Client: The target is a GNAT family acetyltransferase from Pseudomonadota.

Target sequence: MKITFVHLTESHFSLLLKWLEEKHVKTWWDPDVHWTDELIFKKYADYVKGYKLAHGTPKPIYPYIICVDEKPIGYIQLYNAHDFLRSKSLQGLPQCLAAFDVLIGEPDFLKRGIGTSAITIFLNQYATSYTHIFVDPESSNVAAIRAYEKAGFQKLGLQPDTNELWMIKQTHT

Starting minibinder sequence: DRQRRIRARIHQKGKMLLDWYEDILTEAESRQVLAAGKRGRALVPLFPDTVPEDEIVDAGYAVVLAPLEAILAAKAAQ

Co-folded model of the target and the binder:
């Protein structure tokens, strides 16, 4: 089994649409959106170009398709955690801090340790310029939390107002 | 618990709105919407347990939508 990453292109948009409408993805990834080709393009076209606008300013975002034996099975995006506004300040966390969001889209690839492996390989390959990595899954997303713990993330604390669990990992640089 | 789940749903709806409009909002305007999200979530414990979860989520989300719609209307008038 070989895990590789391919930068997002517009040719992947129909596959993203499929995945974002899968129940196991939709529960956690924009659950109130009814995705169409137009809405996928509206959200992700700038990501293909390498940025997301934050208050009118382009900020880098690094979107990749996760492949197993060259088959597209998921999506992961990496960015500077401080570039995008959050409900609670990241003050007190390291300044050189990445964040990411990940989904395994193909149901046959769930519960095989692939998520943990993909996260570990991806961060070792693409997040080397950061000292720390941050994630904030919903505290009820037990599967994601366990995958992050297996990938070396430690819990920082529950945010009870939003029900998000803050987790952090130090990179190996 | 039920209140945390309802607050999480309100939070995620507000987060999606901000993500969608982040290209045209100023940081100050986005902070107004975040503050409205906090106010919307603060409504949750005020509802009796007999009120359906979806109705509480809708009420909290309406608190978020109001300032966003006002901001968007003001921008269109310019």
């Amino acid at each position: 089994m070989k895990i590789t990453f391919v930068h997002l292109t517009e040719s992947h948009f129909s596959l993203l649409l499929k995945w974002l409408e899968e129940k196991h993805v939709k529960t956690w990834w924009d659950p109130d959106v009814h995705w169409t080709d137009e809405l996928i393009f509206k959200k992700y076209a700038d990501y293909v170009k390498g940025y997301k606008l934050a208050h009118g300013t382009p900020k880098p975002i690094y979107p990749y398709i996760i492949c197993v034996d060259e088959k597209p099975i998921g999506y992961i995006q990496l960015y500077n955690a401080h570039d995008f506004l959050r409900s609670k300040s990241l003050q007190g966390l390291p300044q050189c801090l990445a964040a990411f969001d990940v989904l395994i889209g193909e149901p046959d690839f769930l519960k095989r340790g692939i998520g943990t492996s993909a996260i570990t390989i991806f961060l070792n390959q693409y997040a080397t310029s950061y000292t720390h990595i941050f994630v904030d899954p919903e505290s009820s997303n037990v599967a994601a939390i366990r995958a992050y713990e297996k990938a070396g993330f430690q819990k920082l604390g529950l945010q009870p107002d939003t029900n998000e669990l803050w987790m952090i990992k130090q990179t190996h640089t | 618990d039920r209140q945390r789940r309802i607050r999480a749903r309100i939070h995620q709806k507000g987060k999606m709105l901000l993500d969608w409009y982040e290209d045209i909002l100023t940081e100050a305007e986005s902070r107004q919407v975040l503050a409205a999200g906090k106010r919307g979530r603060a409504l949750v414990p005020l509802f009796p347990d007999t009120v359906p979860e979806d109705e509480i989520v809708d009420a909290g989300y309406a608190v978020v939508l109001a300032p966003l719609e006002a901001i968007l209307a003001a921008k269109a008038a310019q």

Consultant: The structures and binding effects here are model predictions, so experiments might show something different.

Client: The first mutant combines D23S and L25H. Binder Asp23 rests against target Leu53 and shares a backbone hydrogen bond with Gly56, while binder loop residue Leu25 only grazes target His55. Where does it land relative to the starting sequence?

Consultant: Far below it in predicted binding, so the start remains the parent sequence. No reliable bound arrangement emerges, and the effects of the two replacements cannot be separated.

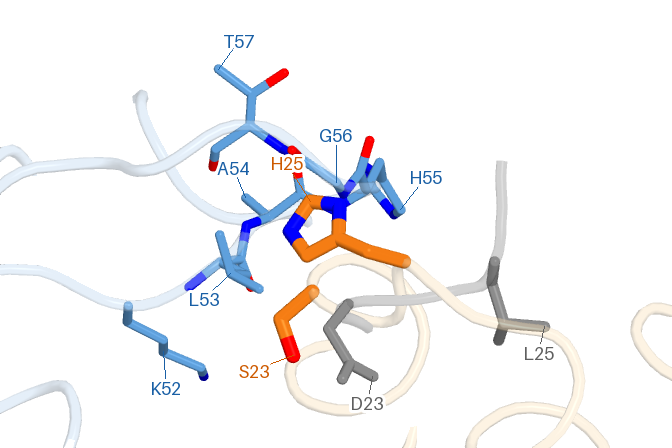
D23S and L25H are overlaid on the earlier pose near target Leu53, His55 and Gly56, with old side chains gray, new ones orange and target residues blue. Only one of the repeated predictions is pictured each time, with dashes for its possible hydrogen bonds; the text counts only contacts that most of the models share.

Client: In the binder's first helix, Gln12 hardly reaches target Glu164. Binder Glu22 forms a salt bridge with target Lys52, touches Ala54 and His55, and bonds to the His55 backbone. How do Q12R and E22T alter target recognition?

Consultant: Predicted recognition improves, and both enter the parent sequence. Arg12 lies against target Trp28 and Pro31 and pairs with Glu138. Thr22 gives up the salt bridge but hydrogen-bonds to the target's His55 backbone, and binder Met16 gains contact with target Asp32. The arginine plausibly supplies a new anchor, though this pair alone cannot assign credit.

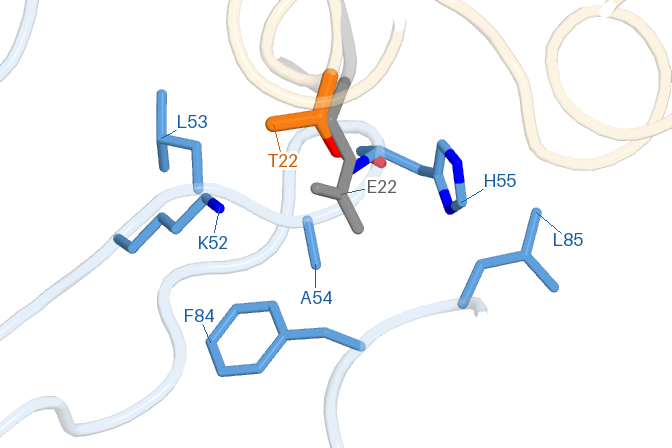
E22T is shown beside target Lys52, Ala54 and His55.

Client: Binder Asp23 now touches just target Leu53, while Leu34, in the binder's second helix, meets target Leu85, Arg86 and Ser87. Does the binder bind better with D23T and L34M?

Consultant: No, it is predicted to bind worse, and both are dropped. Thr23 still touches target Leu53, but Met34 misses target Ser87, and binder Arg41 no longer rests against target Asp161. Methionine may fit that loop less well, although the threonine could also contribute.

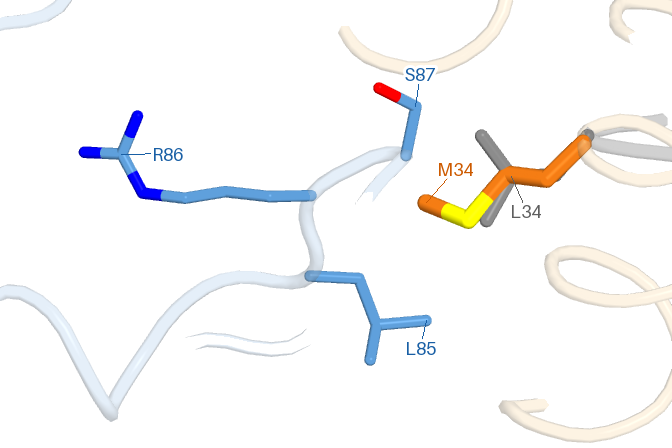
L34M is shown with target Leu85, Arg86 and Ser87.

Client: Binder Arg12 contacts target Trp28, Pro31 and Glu138. In which direction does R12T push binding?

Consultant: Downward, in the prediction, so arginine stays. Thr12 merely brushes target Pro31. Binder Arg7 also loses a hydrogen bond to the target's Asp161 backbone, and binder Met16 leaves target Asp32. Threonine probably lacks both the reach to cover the tryptophan and the charge to pair with the glutamate.

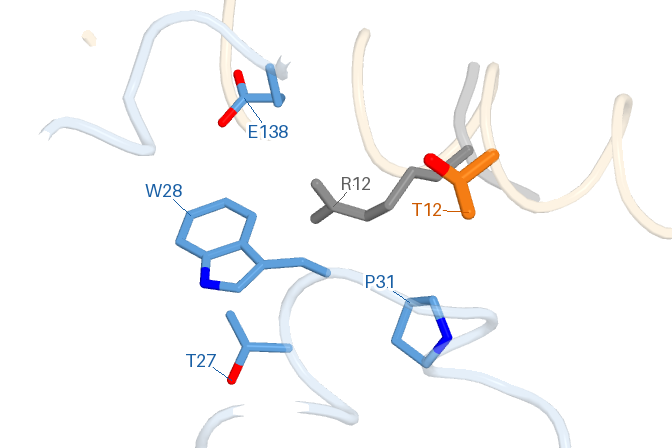
R12T appears among target Thr27, Trp28, Pro31 and Glu138.

Client: Binder His11, in the first helix, sits against target Thr162 and Glu164, hydrogen-bonding to the latter. What happens to binding if we go with H11Y?

Consultant: Predicted binding gets much weaker, and the parent sequence stands. There is no dependable complex to inspect, but tyrosine may be too long to make the same bond in that space.

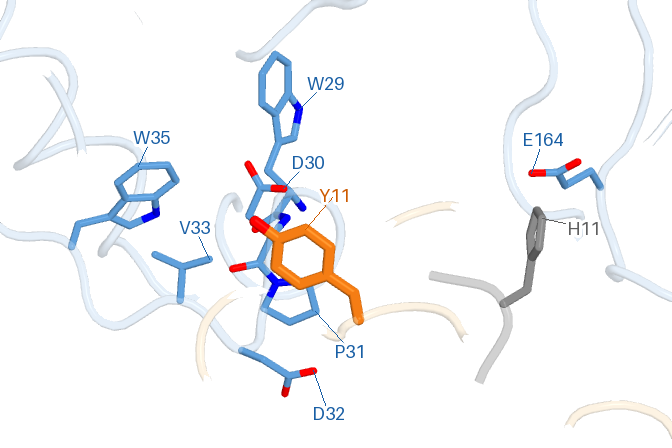
H11Y is superimposed on the earlier pose near target Trp29, Asp30, Pro31 and Glu164.

Client: H11D with R12T changes both the histidine bonded to target Glu164 and the arginine paired with target Glu138. Where does this mutant land relative to the parent sequence?

Consultant: Far below it as modelled, with no trustworthy placement, so it is discarded. R12T alone costs less, which suggests that Asp11 adds harm, perhaps by putting negative charge next to target Glu164.

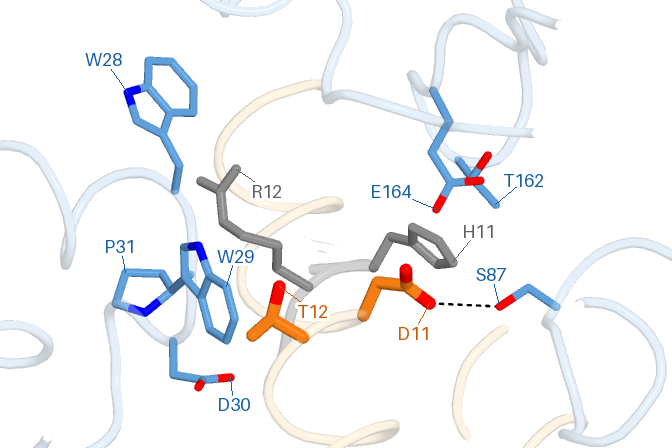
H11D and R12T are shown with target Trp28, Pro31, Thr162 and Glu164.

Client: On the binder's first helix, Lys13 forms a salt bridge with target Asp32, and binder Asp19 pairs with target Lys43 and Lys52. How do K13R and D19A alter recognition?

Consultant: Computed recognition worsens, so neither is kept. Arg13 preserves its salt bridge, whereas Ala19 only skims target Lys52. Binder Met16, Trp20 and Thr22 also shed contacts. Removing the acid that serves both target lysines is the likelier cause, though it is not tested alone.

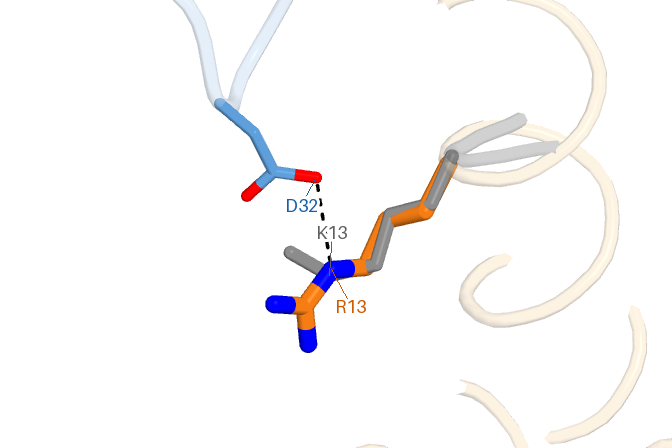
K13R is shown next to target Asp32.

Client: Binder Asp23, at the end of the first helix, leans on target Leu53. Does the binder bind better with D23G?

Consultant: Yes, it is predicted to, and Gly23 joins the parent sequence. The backbone hydrogen bond to target Gly56 returns, although the Leu53 contact goes and binder Thr22 loses its side-chain bond to target His55. Glycine's flexibility may let the two backbones meet more comfortably.

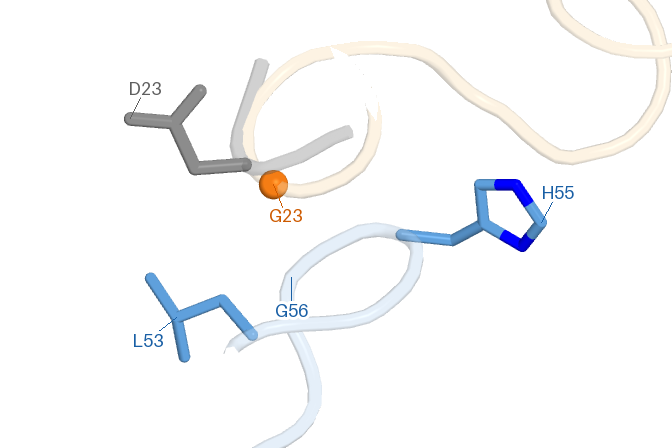
D23G appears beside target Leu53, His55 and Gly56.

Client: Binder Arg12 now bonds to the target's Thr27 backbone as well as contacting Trp28, Pro31 and Glu138. In which direction does R12Y push binding?

Consultant: Sharply downward in the model, so arginine is retained. The mutant has no convincing docked position. An aromatic ring presumably cannot stand in for a flexible, positively charged side chain beside target Glu138.

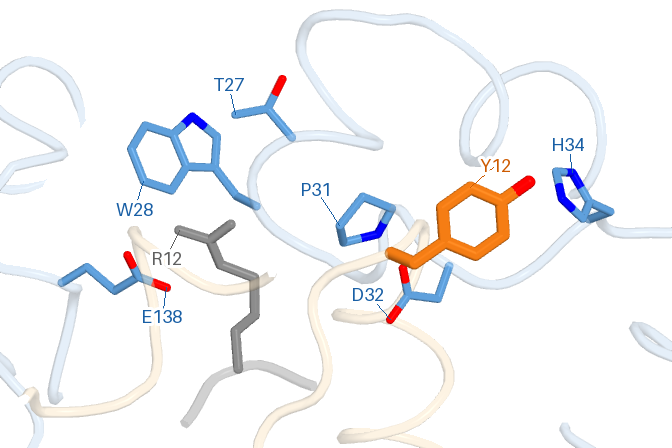
R12Y is overlaid on the earlier pose near target Thr27, Trp28, Pro31 and Glu138.

Client: Binder Leu25 grazes target His55, while Ser30, in the binder's second helix, touches and hydrogen-bonds to that histidine. What happens if we go with L25E and S30M?

Consultant: Binding is expected to get much weaker, and both are rejected. The bound geometry is uncertain. Methionine removes a hydroxyl and adds bulk, while glutamate could disturb the binder's loop; either might be responsible.

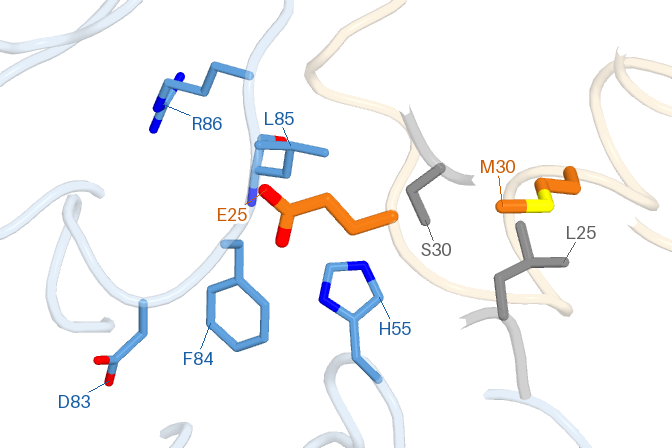
S30M and L25E are laid over the earlier pose near target His55, Phe84 and Leu85.

Client: Binder Arg41, in the second helix, holds target Asp161 through packing, a salt bridge and a hydrogen bond to its backbone. Where does the R41Q mutant land relative to the parent sequence?

Consultant: Below it in predicted binding, so Arg41 remains. Gln41 scarcely reaches target Asp161. Binder Arg7 loses its bonds to the target backbone at Pro160 and Asp161, and binder His11 its packing against target Glu164. The long, charged arginine may steady this target loop for its neighbours.

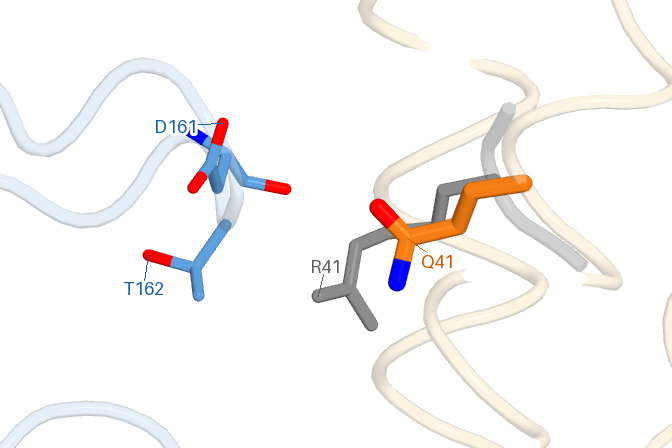
R41Q is shown with target Asp161 and Thr162.

Client: Binder Arg12 engages target Thr27, Trp28, Pro31 and Glu138, and binder Leu34 covers target Leu85 through Ser87. How do R12K and L34E alter recognition?

Consultant: Predicted recognition worsens greatly, leaving the parent sequence unchanged. Lys12 keeps target Pro31 and the Glu138 salt bridge, and bonds to the Trp28 backbone, but loses the Thr27 bond and Trp28 packing. Glu34 retains only target Ser87, and binder Arg7 loses its bond to target Asp161. Lost packing at either replaced position could explain the drop.

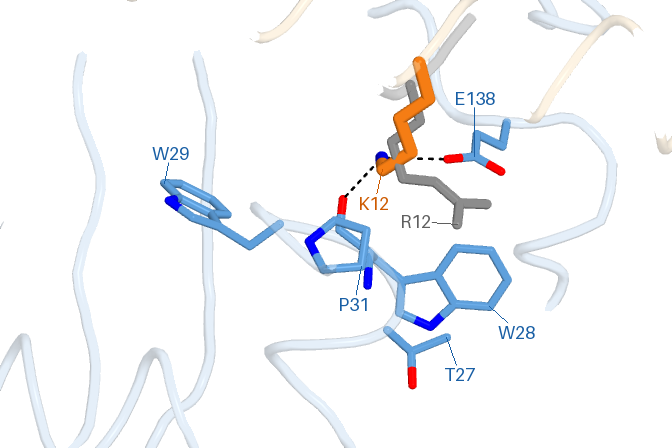
R12K appears among target Thr27, Trp28, Pro31 and Glu138.

Client: Binder His11 contacts target Thr162 and Glu164, whereas binder loop residue Thr26 hardly meets target His55. Does the binder bind better with H11A and T26R?

Consultant: No, far worse by prediction, and neither carries forward. No well-defined complex appears. Alanine's side chain cannot hydrogen-bond to target Glu164, a plausible cause, but an effect of the new arginine cannot be excluded.

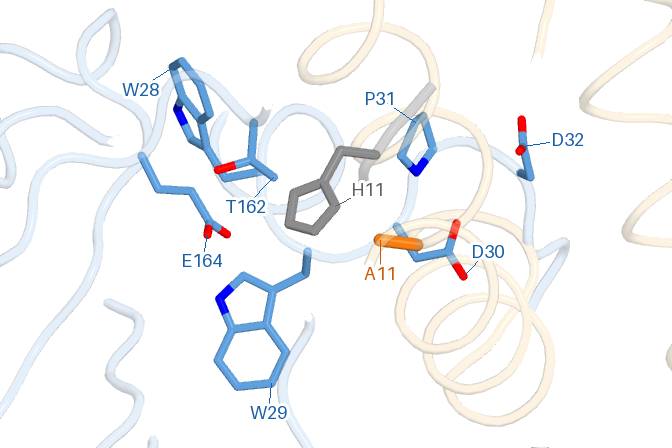
H11A is superimposed on the earlier pose near target Pro31, Thr162 and Glu164.

Client: In the second helix, binder Glu27 rests against target His55, and binder Leu34 against target Leu85, Arg86 and Ser87. In which direction do E27D and L34Q push binding?

Consultant: Steeply downward as computed, with no reliable binding mode, so both are set aside. Aspartate may fall short of the histidine, and polar glutamine may suit target Leu85 poorly. Their shares are unknown.

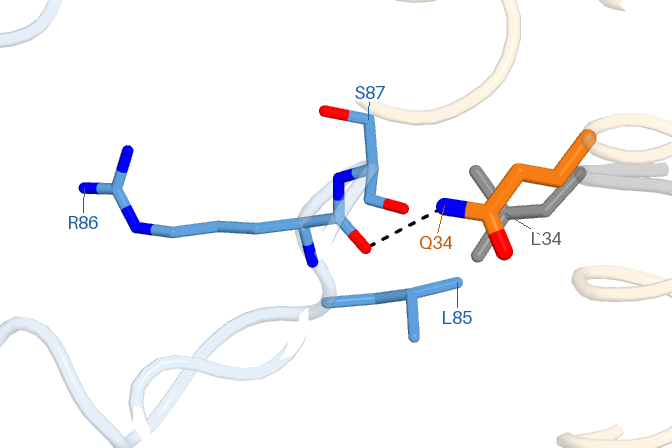
L34Q is shown beside target Leu85, Arg86 and Ser87.

Client: Binder Lys13 pairs with target Asp32, and binder Met16, a helical turn away, lies against target Asp30 and Val33. What happens if we go with K13R and M16F?

Consultant: Nothing really; predicted binding is roughly unchanged, and the parent sequence stays. Both new side chains keep those partners. Binder Thr22 regains a bond to target His55, but binder Arg12 loses target Thr27 and Trp28, and binder Gly23 loses target Gly56. Similar chemistry seems tolerated here without any net benefit.

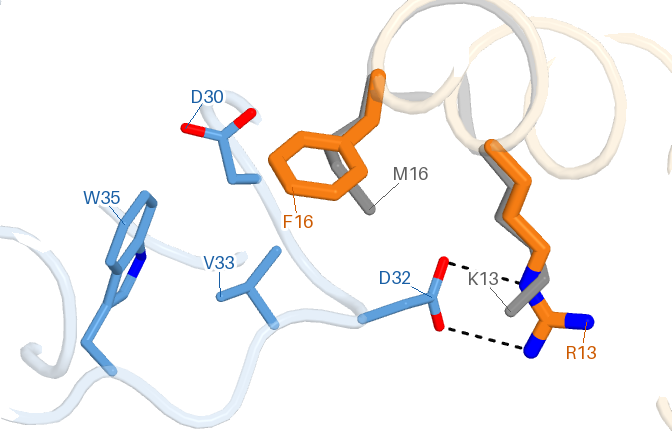
M16F and K13R appear with target Asp30, Asp32, Val33 and Trp35.

Client: Early in the first helix, binder Arg4 touches target Asn163, while binder Arg12 spans target Thr27, Trp28, Pro31 and Glu138. Where does the mutant with R4N and R12F land?

Consultant: Far below the parent sequence in the predictions, so it is not adopted. Its position on the target is unresolved. Phenylalanine, like tyrosine, cannot form the salt bridge, which may be explanation enough; the effect of R4N is unknown.

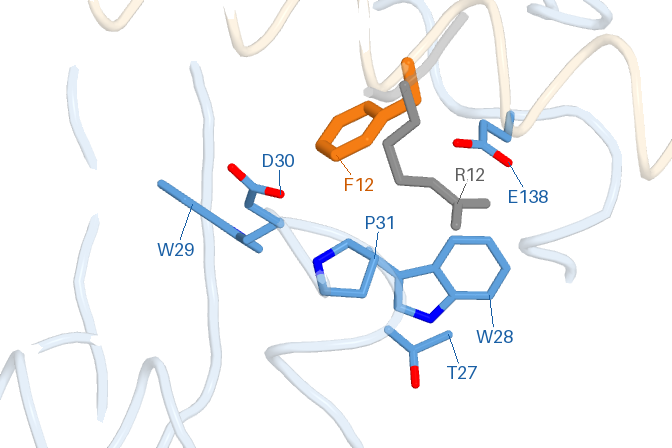
R12F is overlaid on the earlier pose near target Thr27, Trp28, Pro31 and Glu138.

Client: Binder Arg5, in the first helix, has no lasting target contact, and binder His11 touches target Thr162 and bonds to Glu164. How do R5E and H11N alter recognition?

Consultant: Modelled recognition improves, and both enter the parent sequence. Asn11 hydrogen-bonds to target Ser87 as well as Glu164 and still touches Thr162. Glu5 only brushes target Ser140 and Asn163, while binder Leu34 loses target Ser87. A compact amide linking two parts of the target may explain the gain, but the charge reversal could help too.

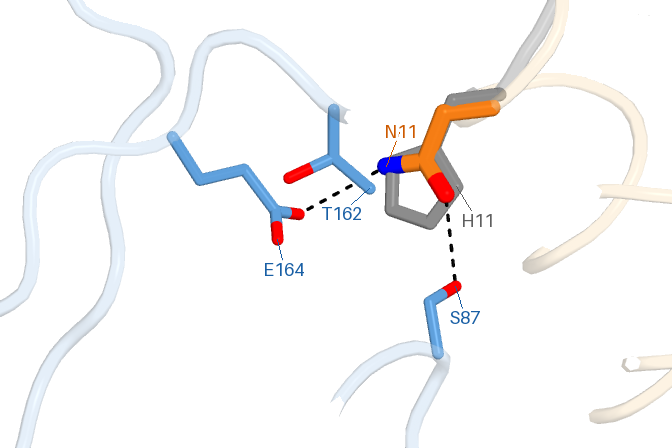
H11N is shown with target Ser87, Thr162 and Glu164.

Client: Binder Leu25, in the loop, still makes only glancing contact with target His55. Does the binder bind better with L25W?

Consultant: No, it is predicted to bind far worse, with no credible complex, so leucine stays. Target contacts do not explain this. Every mutant altering Leu25 fares badly, so it may support the binder's own shape.

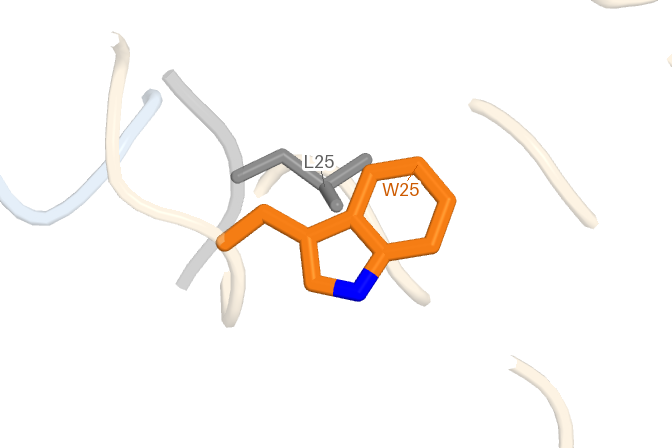
L25W is shown with no target residue near enough to draw.

Client: Which design comes out best overall?

Consultant: The one carrying R5E, H11N, Q12R, E22T and D23G. Its predicted binding is far better than the start's, and its interface is modelled with confidence.

Final sequence: DRQREIRARINRKGKMLLDWYTGILTEAESRQVLAAGKRGRALVPLFPDTVPEDEIVDAGYAVVLAPLEAILAAKAAQ

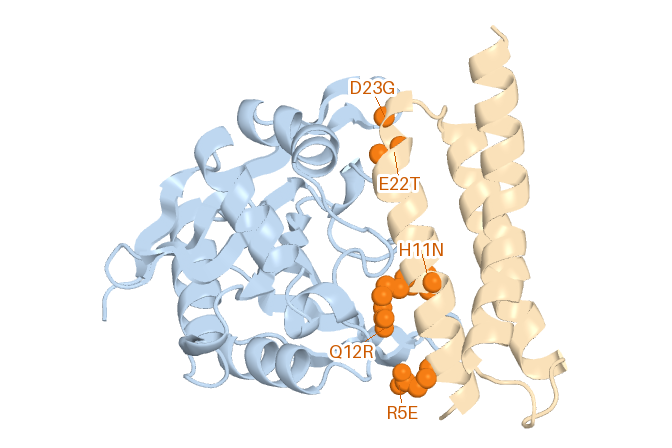
The whole final complex shows the target in pale blue, the binder in pale orange and side chains that differ from the start as orange spheres.

Client: What does this target want from a binder?

Consultant: The predictions favor long, positive side chains at binder positions 12 and 41: one arginine covering target Trp28 and Pro31 while pairing with Glu138, and another holding target Asp161. They also favor a compact hydrogen-bond donor at binder position 11, facing target Glu164, and glycine at binder position 23, against target Gly56.

Paired replacements suggest, less firmly, keeping acidic Asp19 by the target's lysines, Glu27 and small, polar Ser30 by target His55, and hydrophobic Leu34 on target Leu85. Binder positions 13 and 16 tolerate arginine and phenylalanine together. Binder Trp20 nestles against target Val33, Trp35, Leu39, Lys42 and Lys43, and binder Arg7 and Lys15 add polar links, though none of these is varied.

The predictions argue against aromatic or short residues at binder position 12, tyrosine and probably aspartate or alanine at 11, and losing the charge at 41. They also favor leaving binder Leu25 alone, however little of the target it touches.